Substitutions in a minibinder against the POU-specific domain of bovine Oct4

The target was the POU-specific domain of Bos taurus POU domain, class 5, transcription factor 1 (Oct4): DIKALQKDLEQFAKLLKQKRITLGYTQADVGLTLGVLFGKVFSQTTICRFEALQLSFKNMCKLRPLLQKWVEEAD

The starting design was an 82-residue minibinder: PPPVLPEPARAELRRRLEELERAARGSDRAYLEAQAEIERLLARVRASGDDALYYELYDEFGAVAVEIVMEGIRRGERRLNQ

Co-folded model of the target and the binder:
């Protein structure tokens, strides 16, 4: 259901931002960490746009599980 | 109203971005160089004041790492670790 997925993305983006700030990570730091986890560094701009919900629905959905891994590993 | 790039300049920009997207799928160095150049080109579009074009092109080309990583996961080269 697309509406349920959109709501999940909104809630996750808020969680990601809150977690990142609480842990003291910049958006660029998150992008670098994804490089360690997945082999390709993500730009600060890509992370910024994810947090602002300014990527297409398709790209938001693709990036969401990668950032979920970041959240889990950052503890 | 925000500025709009003329069609020949827009077509050339798109061609260059497509070239860079292909280059990003090469070596690790080619990826880093292509990603950096894609970001620089898109920053110039944003600086020109054409926000609509910037967001459209960023979604198509600026998130190149997402597609490369997802392709690797589909091929079993990377894992999300359930």
């Amino acid at each position: 259901d697309i509406k349920a997925l959109q709501k999940d993305l909104e809630q996750f983006a808020k969680l990601l931002k809150q977690k990142r700030i609480t842990l003291g990570y910049t958006q660029a730091d998150v992008g670098l960490t994804l490089g360690v986890l997945f082999g390709k560094v993500f730009s600060q701009t890509t992370i910024c746009r994810f947090e602002a919900l300014q990527l297409s629905f398709k790209n938001m959905c693709k990036l969401r599980p990668l950032l979920q891994k970041w959240v889990e590993e950052a503890d | 109203p925000p500025p709009v790039l003329p069609e020949p300049a827009r077509a050339e920009l798109r061609r260059r971005l497509e070239e860079l997207e292909r280059a990003a799928r090469g070596s690790d160095r080619a990826y880093l160089e292509a990603q950096a150049e894609i970001e620089r080109l898109l920053a110039r579009v944003r600086a020109s004041g054409d926000d609509a074009l910037y967001y459209e092109l960023y979604d198509e080309f600026g998130a190149v790492a997402v597609e490369i990583v997802m392709e690797g996961i589909r091929r079993g080269e990377r894992r999300l670790n359930q």

The target site comprised a hydrophobic surface (Phe38, Val41, Phe42, Leu55, Leu63, Leu66), polar side chains (Ser43, Thr45, Thr46, Ser56, Asn59) and the basic residues Lys40, Arg49 and Lys62. The binder met it mainly with helix 3, supported by helix 2. All structures and effects on binding described here came from computation rather than measurement.

1. It was through Tyr58Leu/Val69Tyr/Leu80Gln/Asn81Trp that the starting design was modified, and its predicted affinity fell sharply. In helix 3, Tyr58 had hydrogen-bonded to target Ser43 and Thr46, while Val69 and Leu80 had covered target Phe38 and Leu66. The variant could not be placed reliably on the target, and the loss could not be assigned to any one substitution.

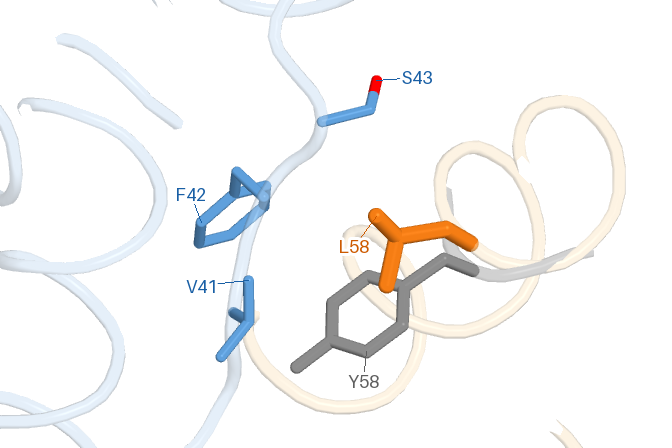
Tyr58Leu is shown with target Val41, Phe42 and Ser43, the old binder overlaid on the new pose (old side chain gray, new orange, target residues blue). These views use one predicted model apiece and draw its polar contacts as dashes; the discussion ignores those that don't recur across predictions.

2. Once Gln35Asn/Val69Ile/Arg79Phe/Leu80Gln was introduced, the design was predicted to bind far more weakly than the start. Gln35 in helix 2 had hydrogen-bonded to the backbone of target Val41; the new binding mode was uncertain. As in variant 1, Val69 and Leu80 were both replaced, so disturbed packing around target Phe38 was a possible shared cause.

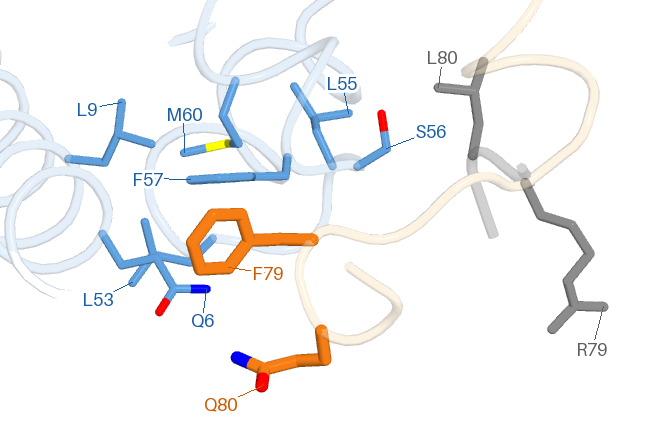
Arg79Phe and Leu80Gln are shown with target Gln6, Leu9, Leu53, Leu55 and Phe57, the old binder overlaid on the new pose.

3. The Tyr55Ala/Gly62Val/Ala65Glu/Gly72Glu variant, modelled in complex with the target, was seemingly a much stronger binder and became the best design so far. Where glycines had offered little, Val62 now rested against target Leu55, Asn59 and Leu63, and Glu72 replaced binder Asp28 as the salt-bridge partner of target Lys40. Glu65 preserved the contact with target Phe42, whereas Ala55 scarcely reached target Arg49. Removing glycines may also have stabilized helix 3, although the contributions were not separated.

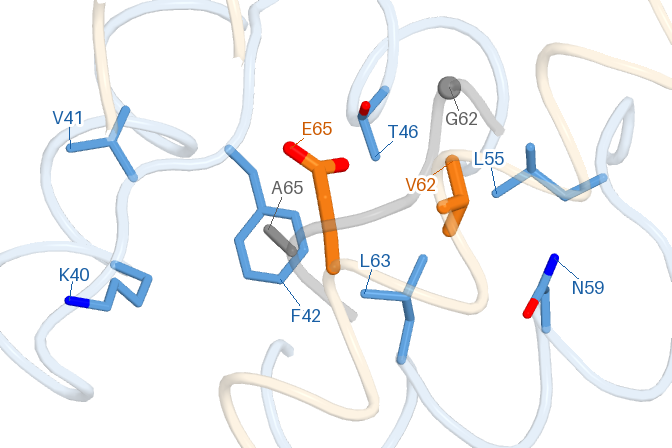
Ala65Glu and Gly62Val are shown with target Phe42, Thr46, Leu55, Asn59 and Leu63.

4. It was through Gly76Arg that this new design was modified, and its predicted affinity held steady. Gly76 in helix 3 had made no lasting contact, and the arginine only grazed target residues Val36 to Gly39, suggesting a peripheral position. It was not retained.

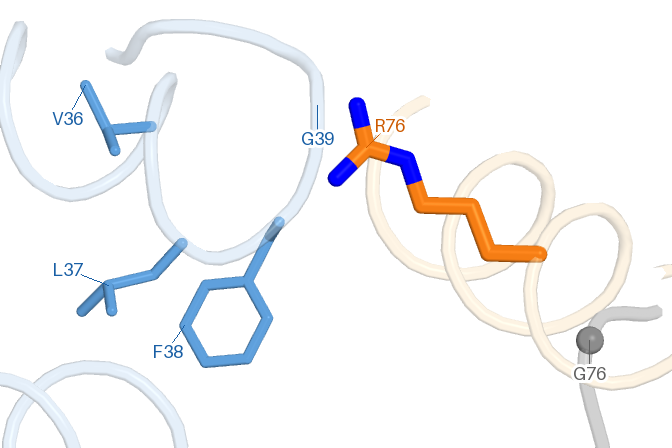
Gly76Arg is shown with target Val36, Leu37, Phe38 and Gly39.

5. Once Val66Glu was introduced, predicted binding became far weaker. Val66 in helix 3 had nestled among target Phe42, Lys62 and Leu63, and the glutamate variant had no dependable placement. The cost of burying a carboxylate in this largely nonpolar spot probably outweighed any attraction to the lysine.

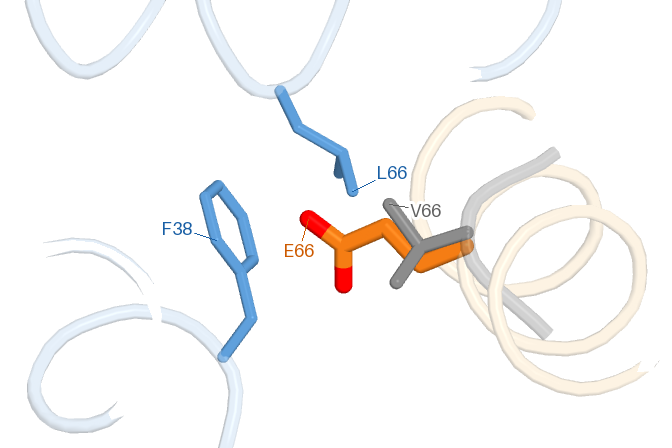
Val66Glu is shown with target Phe38 and Leu66, the old binder overlaid on the new pose.

6. The Val62Thr variant, modelled on the target, seemed no different as a binder, and valine was kept. Threonine maintained the packing against target Leu55 and Asn59, though not Leu63. Its similar size and branched shape probably made it an adequate stand-in.

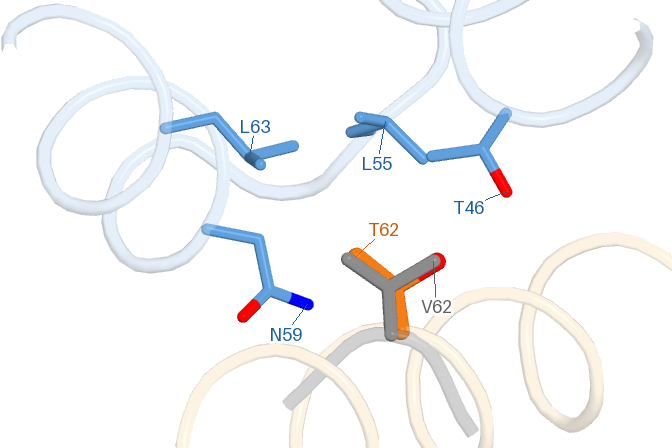
Val62Thr is shown with target Thr46, Leu55, Asn59 and Leu63.

7. The binder was modified through Tyr31Gln in helix 2, and its predicted affinity fell. Both side chains lay against target Lys40, so the contacts did not explain the decline. An aromatic ring may have supported the lysine's aliphatic chain better than a flexible, neutral amide.

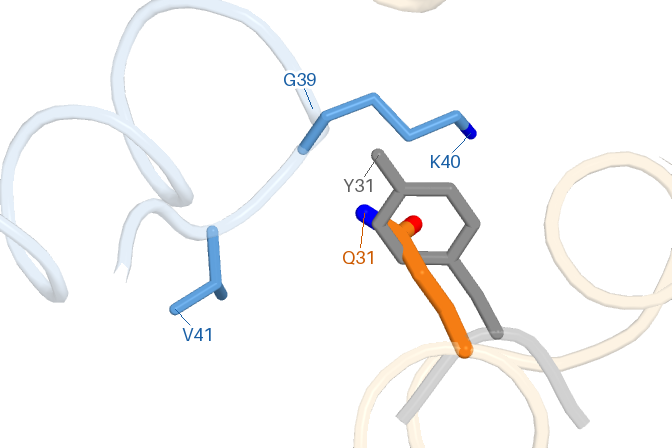
Tyr31Gln is shown with target Gly39, Lys40 and Val41.

8. Once Tyr31Asp/Gln35Tyr/Tyr58His/Ala63Ser was introduced, computed binding was neither tighter nor weaker, and the set was not retained. Asp31 exchanged packing against target Lys40 for a salt bridge, and Tyr35 preserved the hydrogen bond to the target Val41 backbone. His58 bonded to target Thr45 and Arg49 instead of Ser43 and Thr46, and Ser63 added a hydrogen bond to target Asn59. Gains and losses may have cancelled.

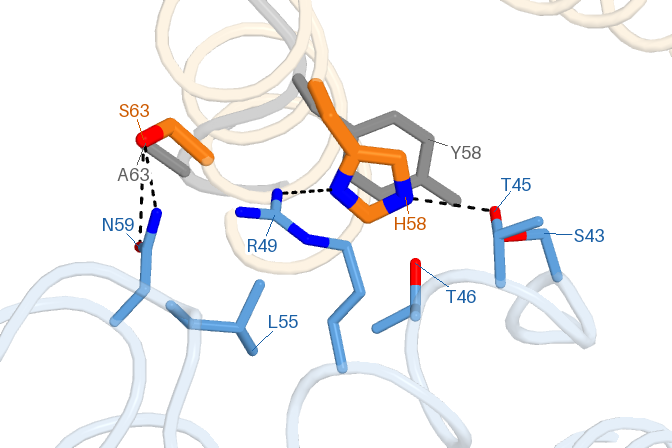
Tyr58His and Ala63Ser are shown with target Ser43, Thr45, Thr46, Arg49 and Asn59.

9. The Val66Asp variant, modelled with the target, was seemingly a far weaker binder. The valine's packing against target Phe42, Lys62 and Leu63 gave way to an ill-defined complex. Together with variant 5, this suggested that the position rejected an acidic side chain of either length.

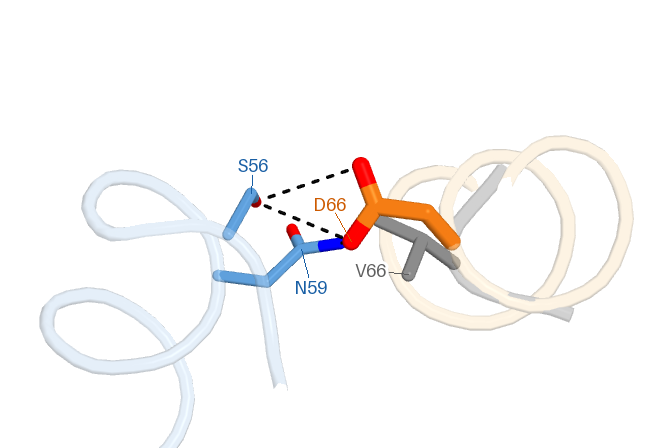
Val66Asp is shown with target Ser56 and Asn59, the old binder overlaid on the new pose.

10. It was through Tyr58Asp that the binder was modified, and its computed affinity fell steeply. Aspartate gained a salt bridge to target Arg49 but gave up the tyrosine's contacts with target Ser43, Thr45 and Thr46. The ion pair may not have repaid the cost of desolvating a carboxylate and placing it beside the binder's own Asp59.

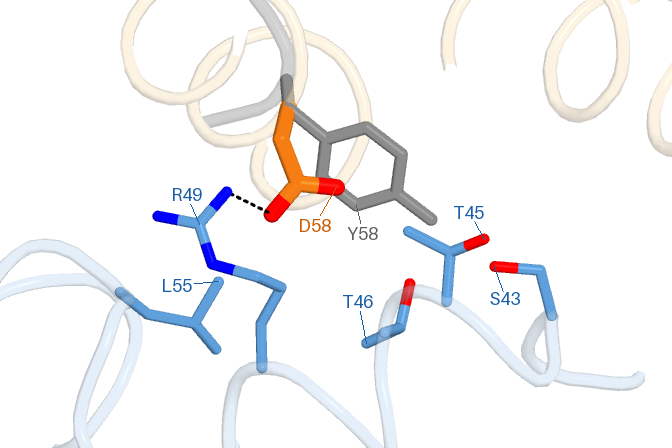
Tyr58Asp is shown with target Ser43, Thr45, Thr46, Arg49 and Leu55.

11. Once Tyr54Ser/Tyr58Ser/Asp59His/Met70Leu was introduced, predicted binding stayed about level, and the best design so far stood. Ser54 made no stable contact, Ser58 packed only against target Arg49, and Leu70 met target Lys62. His59 exchanged the aspartate's hydrogen bonds to target Ser56 and Asn59 for bonds to Arg49 and the Gln54 backbone. Binder Glu39 and Phe61 engaged target Thr45 and Ser43, respectively, perhaps compensating for the loss of the Tyr58 ring.

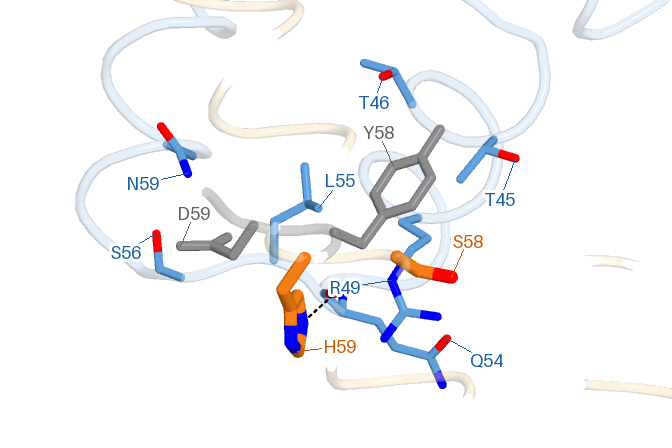
Asp59His and Tyr58Ser are shown with target Thr45, Arg49, Gln54, Leu55, Ser56 and Asn59.

12. The Met70Glu variant, modelled in the complex, was seemingly a slightly stronger binder and became the best design so far. The helix 3 methionine had only brushed target Leu66, whereas glutamate formed a salt bridge with target Lys62. The small gain was consistent with an ion pair added at little cost in packing.

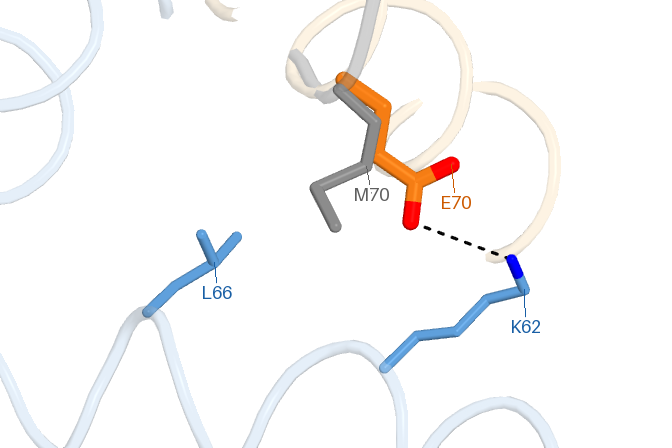
Met70Glu is shown with target Lys62 and Leu66.

13. The binder, now carrying Glu70, was modified through Tyr54Glu, and its predicted affinity held steady. A salt bridge to target Arg49 replaced the ring's packing against that residue, while binder Tyr58 lost hydrogen bonds to target Ser43 and the Thr46 backbone. The exchange appeared roughly even and was not carried forward.

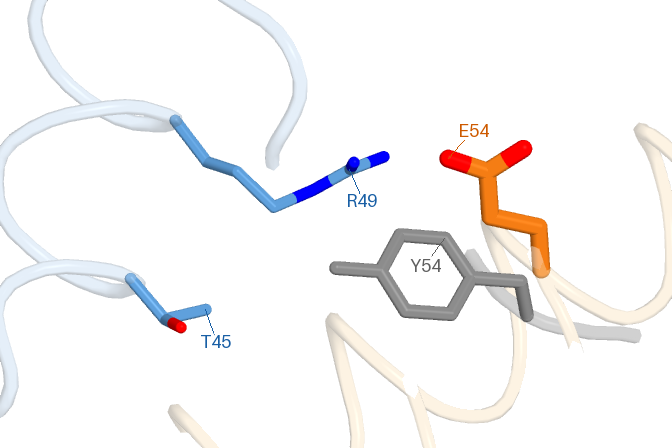
Tyr54Glu is shown with target Thr45 and Arg49.

14. Once Gly76Arg was introduced into the Glu70 background, the design was expected to bind neither more tightly nor more weakly. The arginine again only skimmed target Val36 to Gly39, apparently too lightly to matter, and glycine was kept.

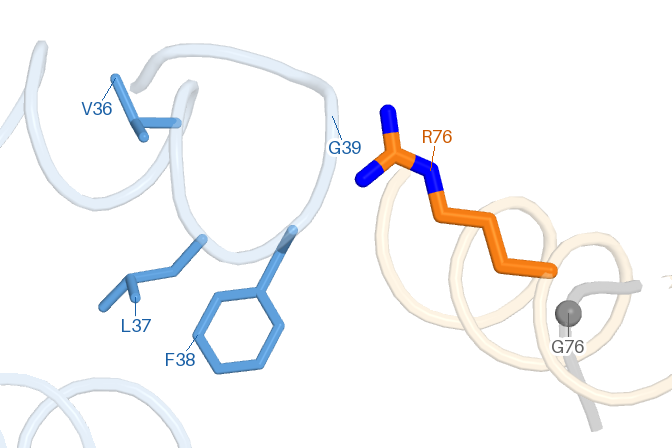
Gly76Arg is shown beside target Val36, Leu37, Phe38 and Gly39.

15. The Asp59Ser variant, modelled in complex with the target, was seemingly a much weaker binder. Serine still hydrogen-bonded to target Asn59 but lost the aspartate's hold on the side chain and backbone of target Ser56. The salt bridge from binder Glu70 to target Lys62 also disappeared. Unlike histidine in variant 11, serine found no new partners, which may explain the difference.

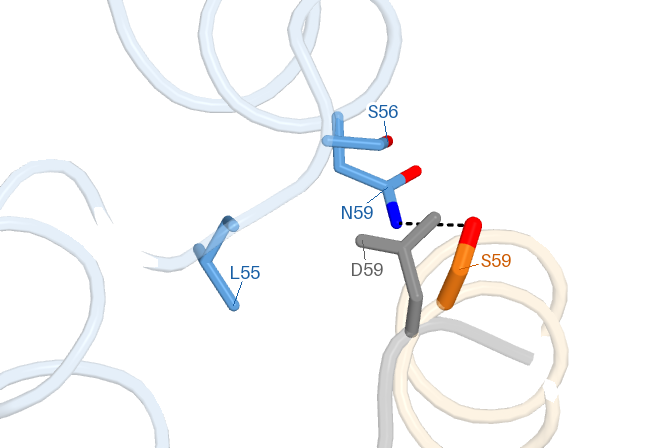
Asp59Ser is shown with target Leu55, Ser56 and Asn59.

16. It was through Ala24Gln/Val62Met/Glu65Tyr/Ile68Asp that the binder was modified, and its predicted affinity dropped greatly. Ile68 and the backbone of Ala24 in helix 1 had held target Lys40, Val62 had met target Leu55 and Asn59, and Glu65 had lain against target Phe42. No trustworthy arrangement emerged for the variant. Crowding at positions 62 and 65 or the new charge at 68 were plausible but unseparated causes.

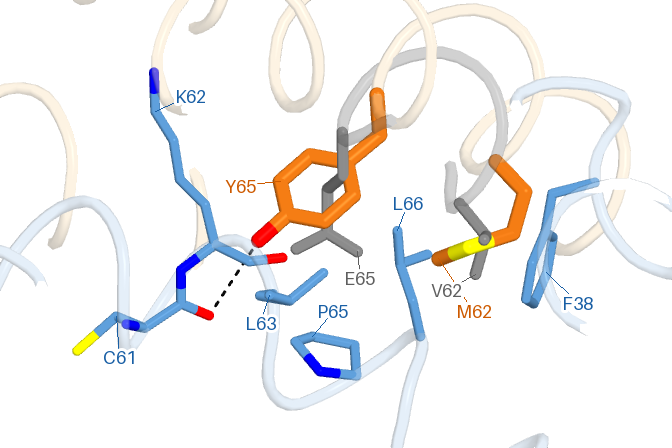
Glu65Tyr and Val62Met are shown with target Phe38, Lys62, Leu63 and Leu66, the old binder overlaid on the new pose.

17. Once Tyr58Ala was introduced, the design became a tighter predicted binder and the best design so far. Alanine kept the contact with target Arg49 but none of the tyrosine's hydrogen bonds. Binder Phe61 now packed against target Ser43 and Thr45, and binder Glu39 shifted its hydrogen bond from Ser43 to Thr45. A small side chain may have let these neighbours settle better, implying that variant 10 suffered from the aspartate rather than the missing ring.

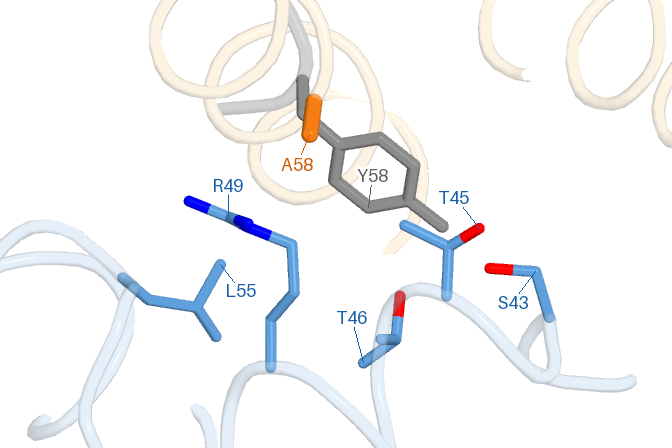
Tyr58Ala is shown with target Ser43, Thr45, Thr46, Arg49 and Leu55.

18. The Glu65Phe variant, modelled with the target, was seemingly a far weaker binder. In the Ala58 design, Glu65 had lain against target Phe42 while hydrogen-bonding to target Thr46 and to the side chain and backbone of Ser43. Phenylalanine kept only the Phe42 contact, suggesting that a larger nonpolar surface could not replace this polar network.

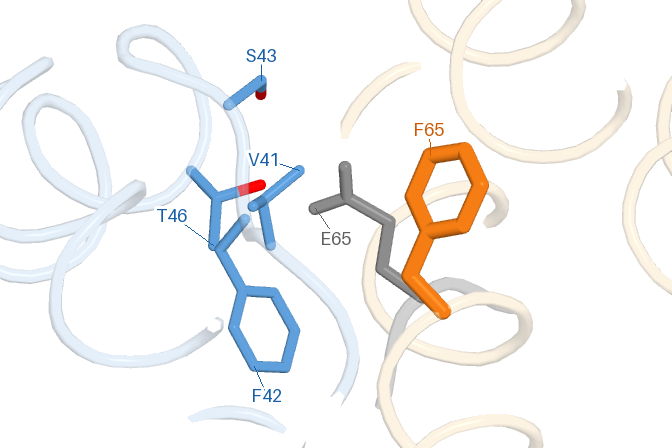
Glu65Phe is shown with target Val41, Phe42, Ser43 and Thr46.

The best design overall was variant 17, which carried Tyr55Ala/Tyr58Ala/Gly62Val/Ala65Glu/Met70Glu/Gly72Glu, gave a confidently modelled interface and was predicted to bind far better than the start: PPPVLPEPARAELRRRLEELERAARGSDRAYLEAQAEIERLLARVRASGDDALYAELADEFVAVEVEIVEEEIRRGERRLNQ

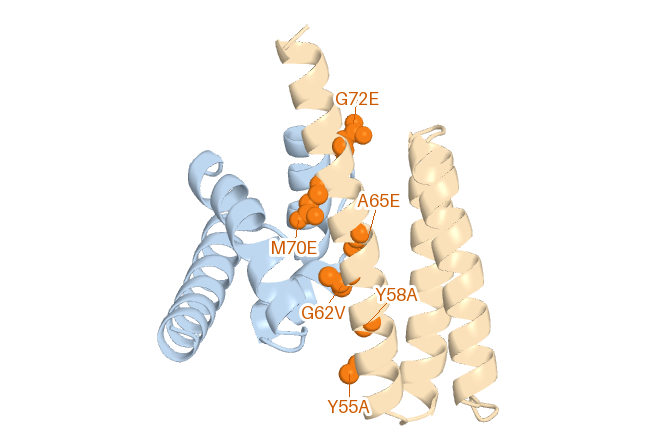
The whole final complex is shown with the target pale blue, the binder pale orange and the side chains that differ from the start as orange spheres.

Overall, the predictions favored a helix 3 with compact, uncharged side chains facing the target's hydrophobic surface: valine or threonine at binder position 62 and valine at 66. Binder Val69 and Ile73 extended this packing to target Phe38, although neither was varied alone. Polar anchoring came from binder Asp59 at target Ser56 and Asn59, and from binder Glu65 at target Ser43 and Thr46. Target Lys40 was met by binder Glu72, Tyr31 and Ile68, and pairing binder Glu70 with target Lys62 added a little. At binder position 58, alanine was preferred to tyrosine.

The predictions disfavored acids at binder positions 58 and 66 despite basic target residues nearby, as well as serine at 59, phenylalanine at 65 and glutamine at 31. They favored a small nonpolar core bordered by carboxylates that could reach their partners without displacing that core.